A nanobody against a Rhynchospora BTB domain-containing protein

A phenylalanine sat amid the leucines and alanines of a helical patch on the target, a BTB domain-containing protein from Rhynchospora (the sequence may be just one of its domains). The binder was a nanobody, numbered here sequentially along its chain and not by an antibody scheme. All structures and outcomes were computed rather than measured, with changes in binding reflecting how a structure prediction model rated each variant's interface.

Target: MGQLLESKGRVDVNFEVGGKPFGAHKLILAARSPVFEAQLFGSLSDKGTGSIVVDEIEPCVFRALLHFIYTDALPNDANQEDCEMSSTAMMQHLLVAADRYAIDKLKSICEEKLSGSITGETVATTLALAEQHNCPQLRALCLNYAANPKKLVEIALTDGFAHLLLSCPEVIKELRKKLEIINH

Starting nanobody: QVQLVESGGGSVQAGGSLRLSCAASGSISGILLRAWFRQAPGKGREGVAVILVGTFYADAVKGRFTISQDNAKNTLYLQMNSLKPEDTAMYYCAALARVPVGPGSPELTPKWYWGQGTQVTVSS

This is the structural model for those sequences.
């Protein structure tokens, strides 16, 4: 499967992602993603059109998504050409993409990898994503990490925490409750 | 536009106390947290104390500093006791609020409001 993607032999669909082209095979995509199945073979699909534009996904994230679809494995970090993301940022972006395309196995792998890499600089962003993309185990781990009074001043100053405060009121209610219990 | 103005800085001997005040020129809608930061010469800005659901402190100041607020006066305070030379820094008052992305927009974005800073100098 990986050789077919790399060779681009007999591609029957093209995507434009951040101005970069990606060729693929409709039957392979549809076999791995119900969202691609609906998009490519559904009653409302655009048959015979040009490139499909994919918004709000970085090209290197889309490449990793396709790699997983074809090989059932994550790409090696050394094979991520022109990608300036940290390993944690890549897993965060890939979690969102996997959820968008309903690729449950990839989503679970991203959840596991993010669970193992929680830091004060990343926890608020990961927590917001876990809330927004229905990752209850990752959410709980991030919430417990953030509910540490010794770390909270550091976490509260991150851009991720500013976003969390704005976007995730239920998470903030739970964080406040945990901090009240600990900070008596 | 609302401005934050710090006062109460100055010079003190080690072991002394100071009380910083931060007045807002008006109401800030959508406040998510209020904080004190500091920046020593040649160092980055660092958090000192935060009001969120309760009060939280950097390890270096825990037990010595107390953050508080008086909402009726739109004022944030930092009581600093048992001061050390290592506490010498410019101290900044800050608030994080959610504000419209643009005029009339229903979309919100986080915005930091900063004071100009007040110098605290602790001599040996």
């Amino acid at each position: 499967m990986g050789q077919l993607l790399e060779s681009k032999g007999r591609v029957d669909v093209n995507f434009e992602v951040g101005g970069k082209p990606f060729g693929a095979h409709k039957l392979i995509l549809a076999a791995r993603s119900p969202v691609f199945e609906a998009q490519l073979f559904g009653s409302l699909s655009d048959k015979g059109t040009g490139s499909i534009v994919v918004d709000e996904i970085e090209p290197c994230v889309f490449r990793a998504l396709l790699h997983f679809i074809y090989t059932d494995a994550l790409p090696n970090d050394a094979n991520q050409e022109d990608c300036e993301m940290s390993s944690t940022a890549m897993m965060q972006h890939l979690l969102v993409a996997a959820d968008r395309y309903a690729i449950d196995k990839l989503k679970s792998i991203c959840e596991e990898k993010l669970s193992g890499s929680i830091t004060g600089e990343t926890v608020a962003t990961t927590l917001a994503l876990a809330e927004q993309h229905n990752c209850p185990q990752l959410r709980a781990l991030c919430l417990n990490y953030a509910a540490n009074p010794k770390k909270l001043v550091e976490i509260a100053l991150t851009d991720g925490f500013a976003h969390l405060l704005l976007s995730c009121p239920e998470v903030i209610k739970e964080l406040r409750k945990k901090l009240e219990i600990i900070n008596h | 536009q609302v401005q934050l103005v710090e006062s109460g800085g100055g010079s003190v001997q080690a072991g002394g106390s100071l009380r910083l005040s931060c007045a807002a020129s008006g109401s800030i809608s959508g406040i998510l947290l209020r904080a004190w930061f500091r920046q020593a010469p040649g160092k980055g800005r660092e958090g000192v104390a935060v009001i969120l659901v309760g009060t939280f402190y950097a390890d270096a100041v825990k037990g010595r500093f107390t953050i508080s607020q008086d909402n009726a006066k739109n004022t944030l305070y930092l009581q600093m006791n048992s001061l050390k030379p290592e506490d010498t820094a410019m101290y900044y008052c800050a608030a994080l609020a959610r504000v419209p992305v643009g005029p009339g927009s229903p979309e919100l974005t986080p915005k930091w409001y900063w004071g100009q800073g007040t110098q605290v100098t602790v001599s040996s």

That phenylalanine, target F161, was met by the binder's L33 in CDR1 and L52 in CDR2. Nearby, binder L32 lay against target L165, while framework F37 reached target L157. CDR2 also placed V50 on target V153, V53 on R176 and E180, and F56 on P149, L152 and L179. From CDR3, L96 and P110 rested on target A162, and R98 on L166. Each mutant was compared with the working design, the best one up to that point, which at first was the starting nanobody.

1. With L52S in CDR2 and L108I in CDR3, predicted affinity fell sharply. Binder L52 had rested against target F161 and L108 had only grazed L166, but the mutant could not be placed reliably on the target. Serine is small and polar, a poor substitute for leucine beside an aromatic ring. That made L52S the likelier cause, although this pair alone could not establish it.

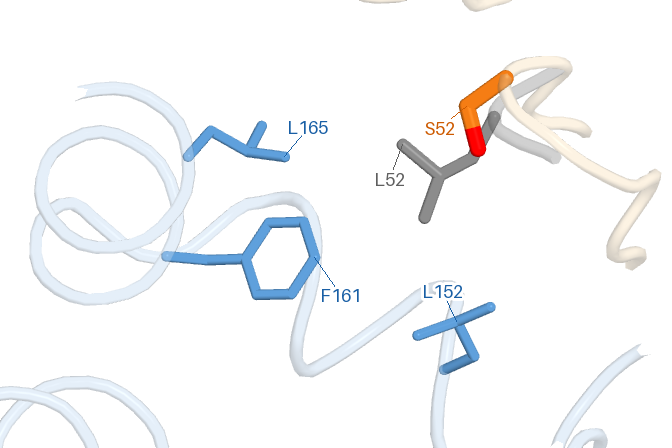
L52S near target L152, F161 and L165, with the mutant laid onto the earlier design's pose, the old side chain in gray, the new one in orange and target residues in blue. Only one of the repeated predictions is pictured each time, with dashes for its possible hydrogen bonds; only those that persist from model to model count as bonds in the text.

2. The CDR2 replacement T55I came out behind in the prediction. Binder T55 had only brushed target N183, and with isoleucine the binding position became uncertain. So marginal a contact did not explain the loss, though threonine's hydroxyl may have suited a solvent-exposed spot or supported the loop.

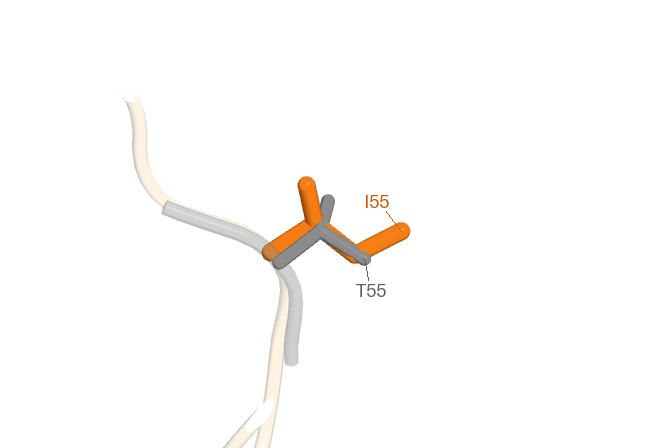
T55I, with no target residue close enough to be drawn.

3. L108I alone left predicted affinity about the same. Isoleucine settled against target L166, which leucine had only skimmed, but the fuller contact brought no advantage and was not kept. This result also pointed to serine at binder position 52 as the main problem in the first mutant.

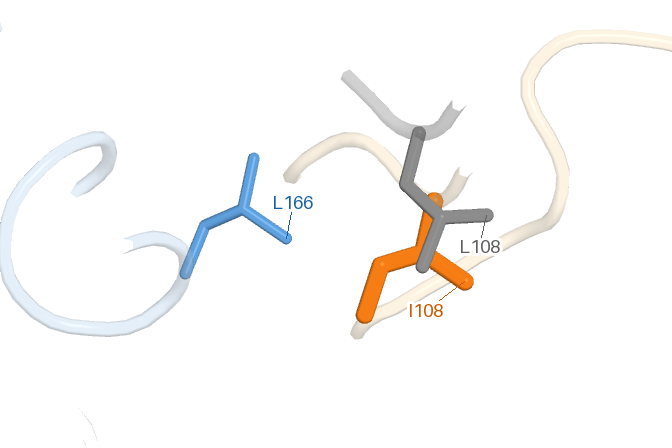
L108I beside target L166.

4. The F56L mutant, altered in CDR2, was predicted to bind more weakly. The binder's phenylalanine had spanned target P149, L152 and L179, whereas leucine gave no dependable arrangement. Both side chains are hydrophobic, so the ring's size and flat face probably mattered for covering these separate patches.

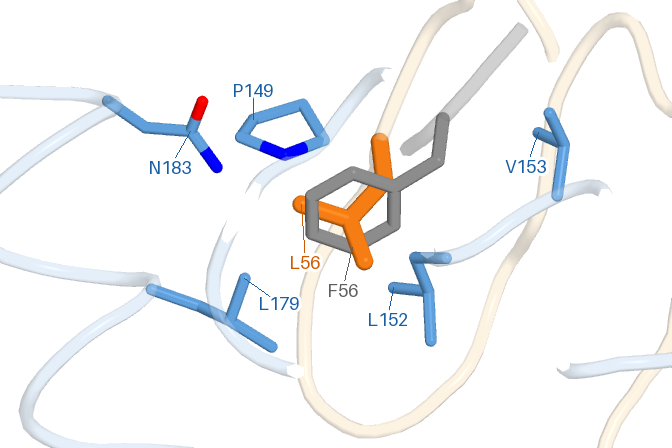
F56L among target P149, L152, V153, L179 and N183.

5. L33I, in CDR1, was expected to reduce affinity. Binder L33 had leaned on target F161, and the mutant's placement was unclear. Isoleucine has the same volume as leucine but branches closer to the backbone, a shape that may have fitted less well in this particular design.

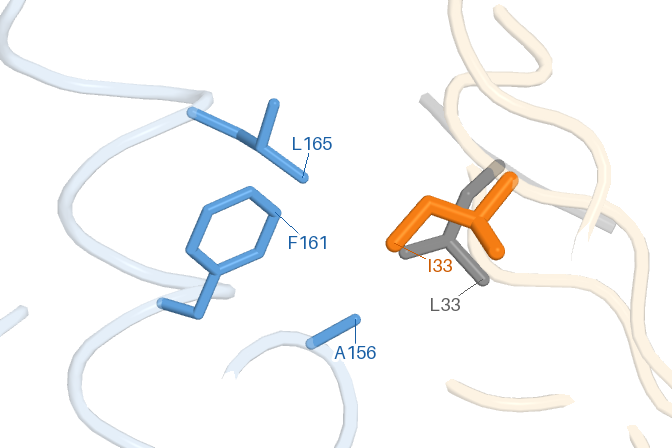
L33I near target A156, F161 and L165.

6. Together, L52M and F56L came out behind in the prediction. The original residues had engaged target F161 and the P149, L152 and L179 patch, respectively, and no trustworthy complex emerged for the mutant. Since F56L had already been unfavorable alone, the pair said little about methionine, except that it did not make up for the missing ring.

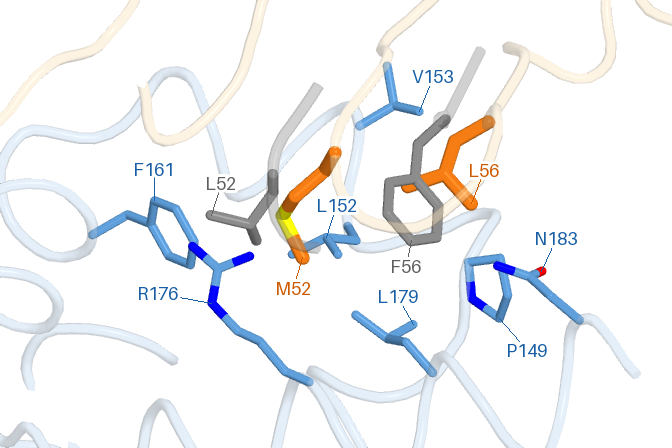
L52M and F56L, with target residues including P149, L152, F161 and L179.

7. Predicted affinity fell with V53E in CDR2. The binder's valine had lain against target R176 and E180, and the model found no convincing fit for glutamate. A salt bridge to R176 might look attractive, but E180 could repel the new charge. Long charged side chains also have nonpolar stems, which were probably what valine had been using.

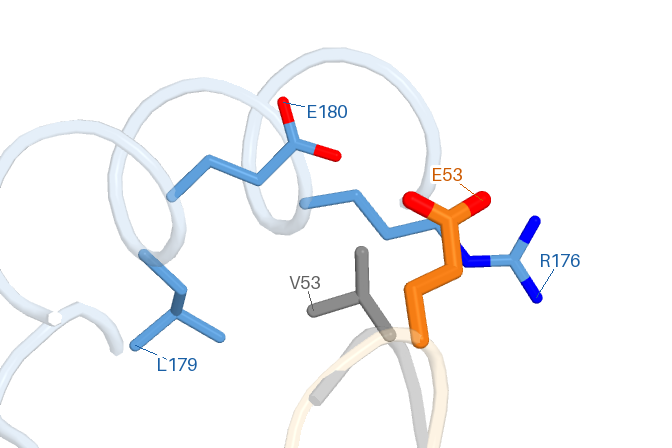
V53E near target R176, L179 and E180, with the mutant laid onto the earlier design's pose.

8. The CDR3 mutant T109S was predicted to bind more weakly. Binder T109 had made only glancing contact with target L166, yet serine left the docking in doubt. The contacts offered no clear reason; threonine's extra methyl group may have helped hold the loop in shape.

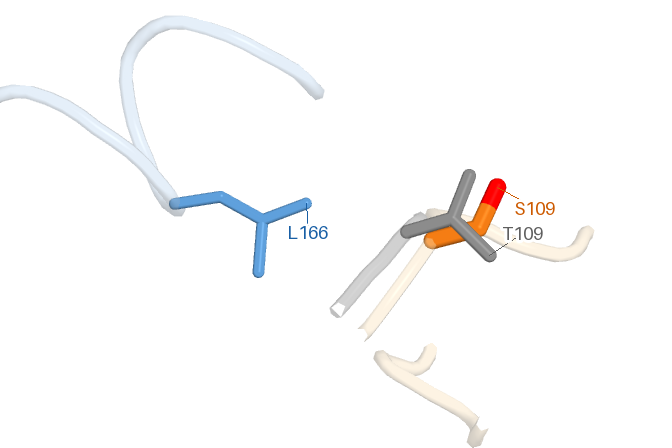
T109S beside target L166.

9. Combining V53L and F56Y in CDR2 was expected to enhance affinity. Binder L53 kept valine's contact with target R176 and exchanged E180 for L175, a more natural partner for a hydrocarbon side chain. Y56 covered P149, L152 and L179 just as phenylalanine had, preserving the ring while adding a hydroxyl. Neither replacement was tried alone, so the credit could not be divided. Both were carried into the working design.

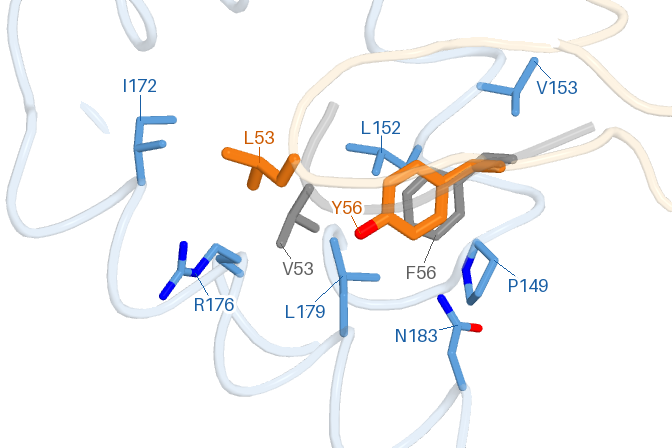
V53L and F56Y, with target residues including P149, L152, I172, R176 and L179.

10. L96F, in CDR3, came out far behind in the prediction. Binder L96 had sat on target A162, and with phenylalanine no credible binding arrangement remained. Alanine's tiny side chain lets a partner approach the helix closely, so a rigid, bulkier ring may have had nowhere to go.

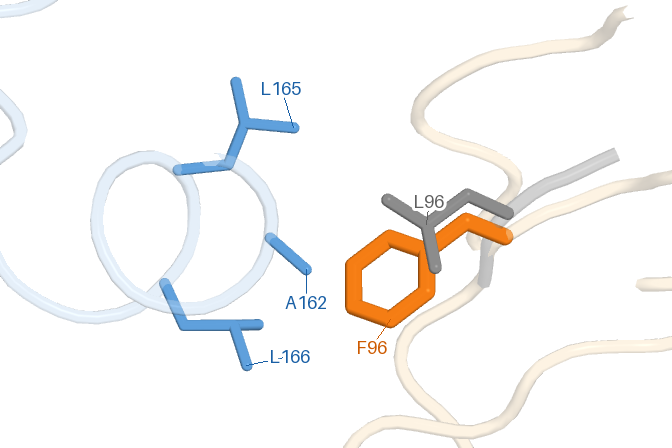
L96F near target A162, L165 and L166.

11. L33I, now made in the working design carrying L53 and Y56, was level with it in the prediction. Here binder L33 only lightly touched target A156 and L165, and isoleucine made firmer contact with both, but it was not retained. The replacement had been unfavorable when position 33 faced F161, which suggested that its effect depended on the surrounding interface.

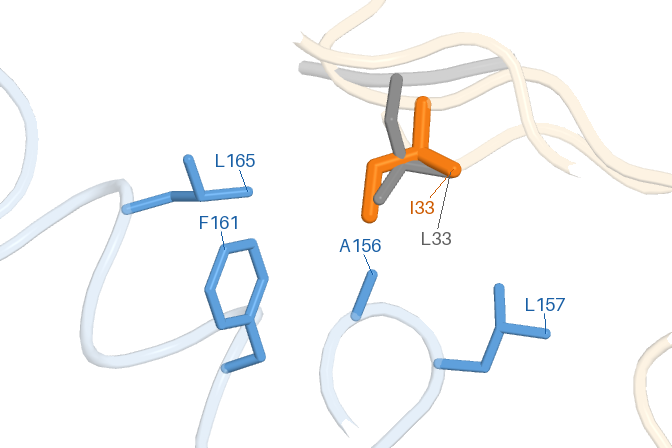
L33I among target A156, L157, F161 and L165.

12. Predicted affinity rose with L32M in CDR1. The binder's residue rested on target L165 both before and after, so no new partner accounted for the gain. Methionine is unbranched and flexible, and it may have molded more closely to the same nonpolar surface. M32 joined the working design.

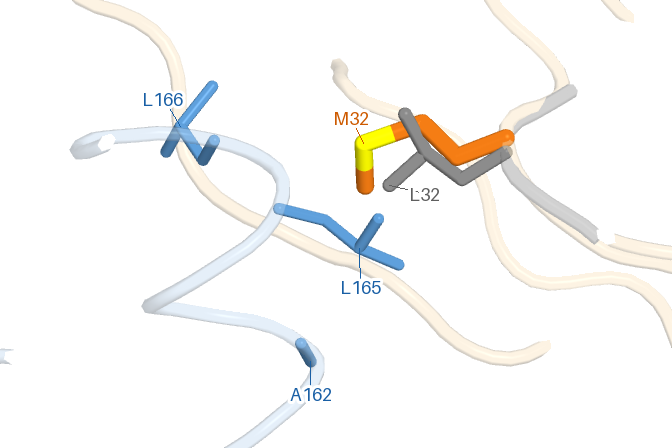
L32M near target A162, L165 and L166.

13. The L52V mutant was predicted to bind more tightly. Valine kept the contacts that leucine by then made with target F161 and L165. Elsewhere, binder L53 gained target L179, while binder P110 lost target H163. A shorter side chain may have let CDR2 settle closer while, unlike serine, still presenting a nonpolar surface to F161. V52 was carried forward.

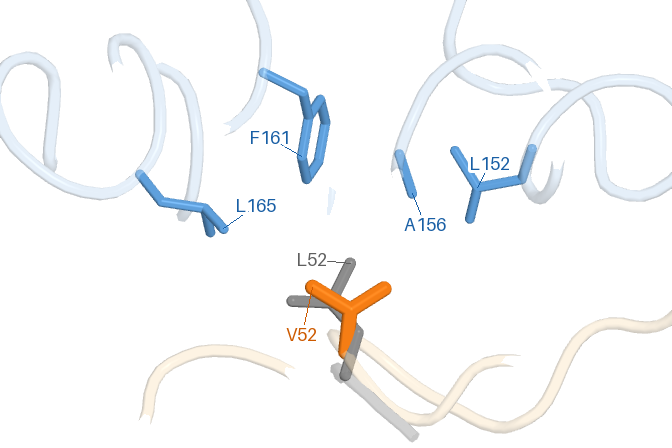
L52V among target L152, A156, F161 and L165.

14. L33M in CDR1, paired with A97V in CDR3, left predicted affinity essentially unchanged. Binder L33 now reached target A156, L157 and L165; methionine gave up L157, while neighboring M32 picked up target L166. Binder position 97 had no consistent target contact as either alanine or valine. The contacts seemed to have been redistributed without net benefit, and neither replacement was kept.

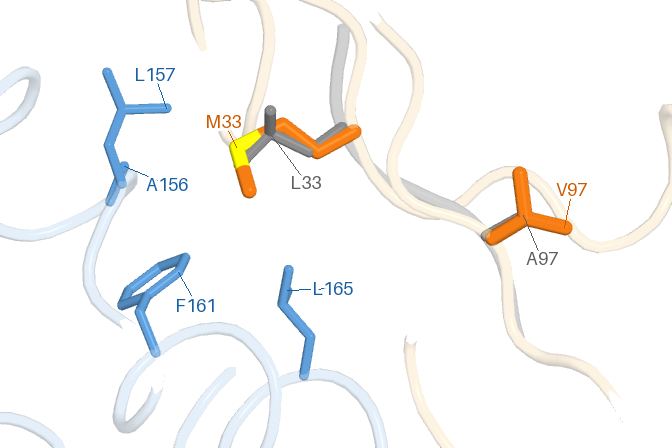
L33M from the mutant that also carried A97V, near target A156, L157, F161 and L165.

15. By itself, L33M made no real difference to predicted binding. Of leucine's target partners, methionine retained only A156, while binder P110 regained target H163. The similar outcome with and without A97V suggested that valine had added little. At this stage position 33 apparently tolerated another nonpolar shape, and leucine stayed.

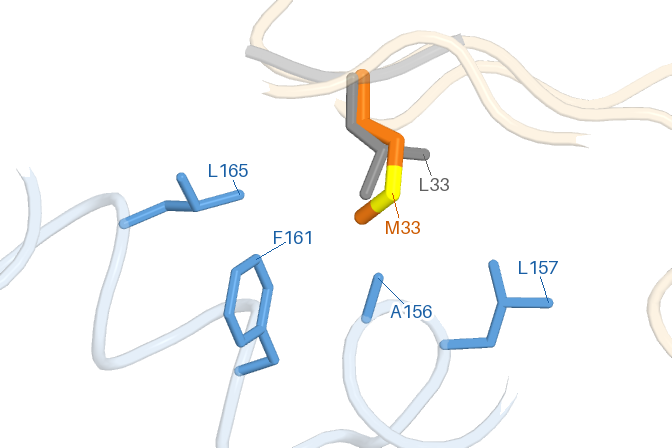
L33M near target A156, L157, F161 and L165.

The best design overall was the one reached in mutant 13, carrying L32M, L52V, V53L and F56Y. It came out far ahead of the starting nanobody in the prediction, and its interface was modelled with confidence.

Final nanobody: QVQLVESGGGSVQAGGSLRLSCAASGSISGIMLRAWFRQAPGKGREGVAVIVLGTYYADAVKGRFTISQDNAKNTLYLQMNSLKPEDTAMYYCAALARVPVGPGSPELTPKWYWGQGTQVTVSS

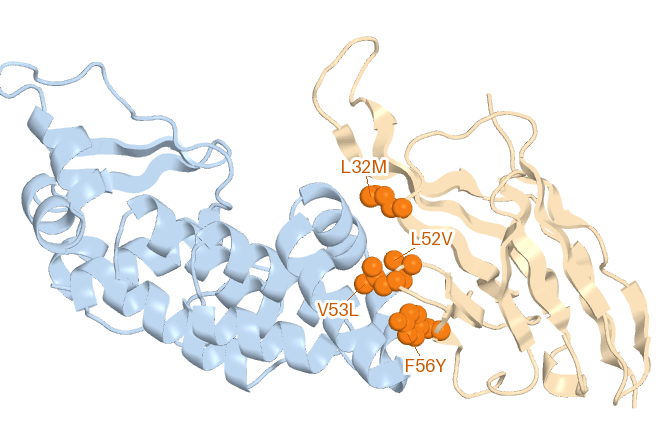
The whole final complex, with the target in pale blue, the binder in pale orange and the side chains that differ from the start as orange spheres.

For this target, the predictions favored nonpolar side chains of the right size and shape across the helical patch. In CDR2, that meant a compact valine at 52 against target F161 and L165, together with a leucine at 53 against I172, L175, R176 and L179 and an aromatic ring at 56 over P149, L152 and L179. In CDR1, they favored flexible methionine at 32 on target L165, with leucine sufficient at 33 against A156, L157 and L165. Leucine at 96 was preferred to a ring over target A162. Binder F37, V50, R98 and P110 completed the interface but were never varied, and position 108 accepted either leucine or isoleucine beside target L166.

The predictions argued against a negative charge at binder position 53, losing the ring at 56, adding one at 96 and, most likely, a small polar residue at 52. They also favored keeping the threonines at 55 and 109, despite how little of the target either touched.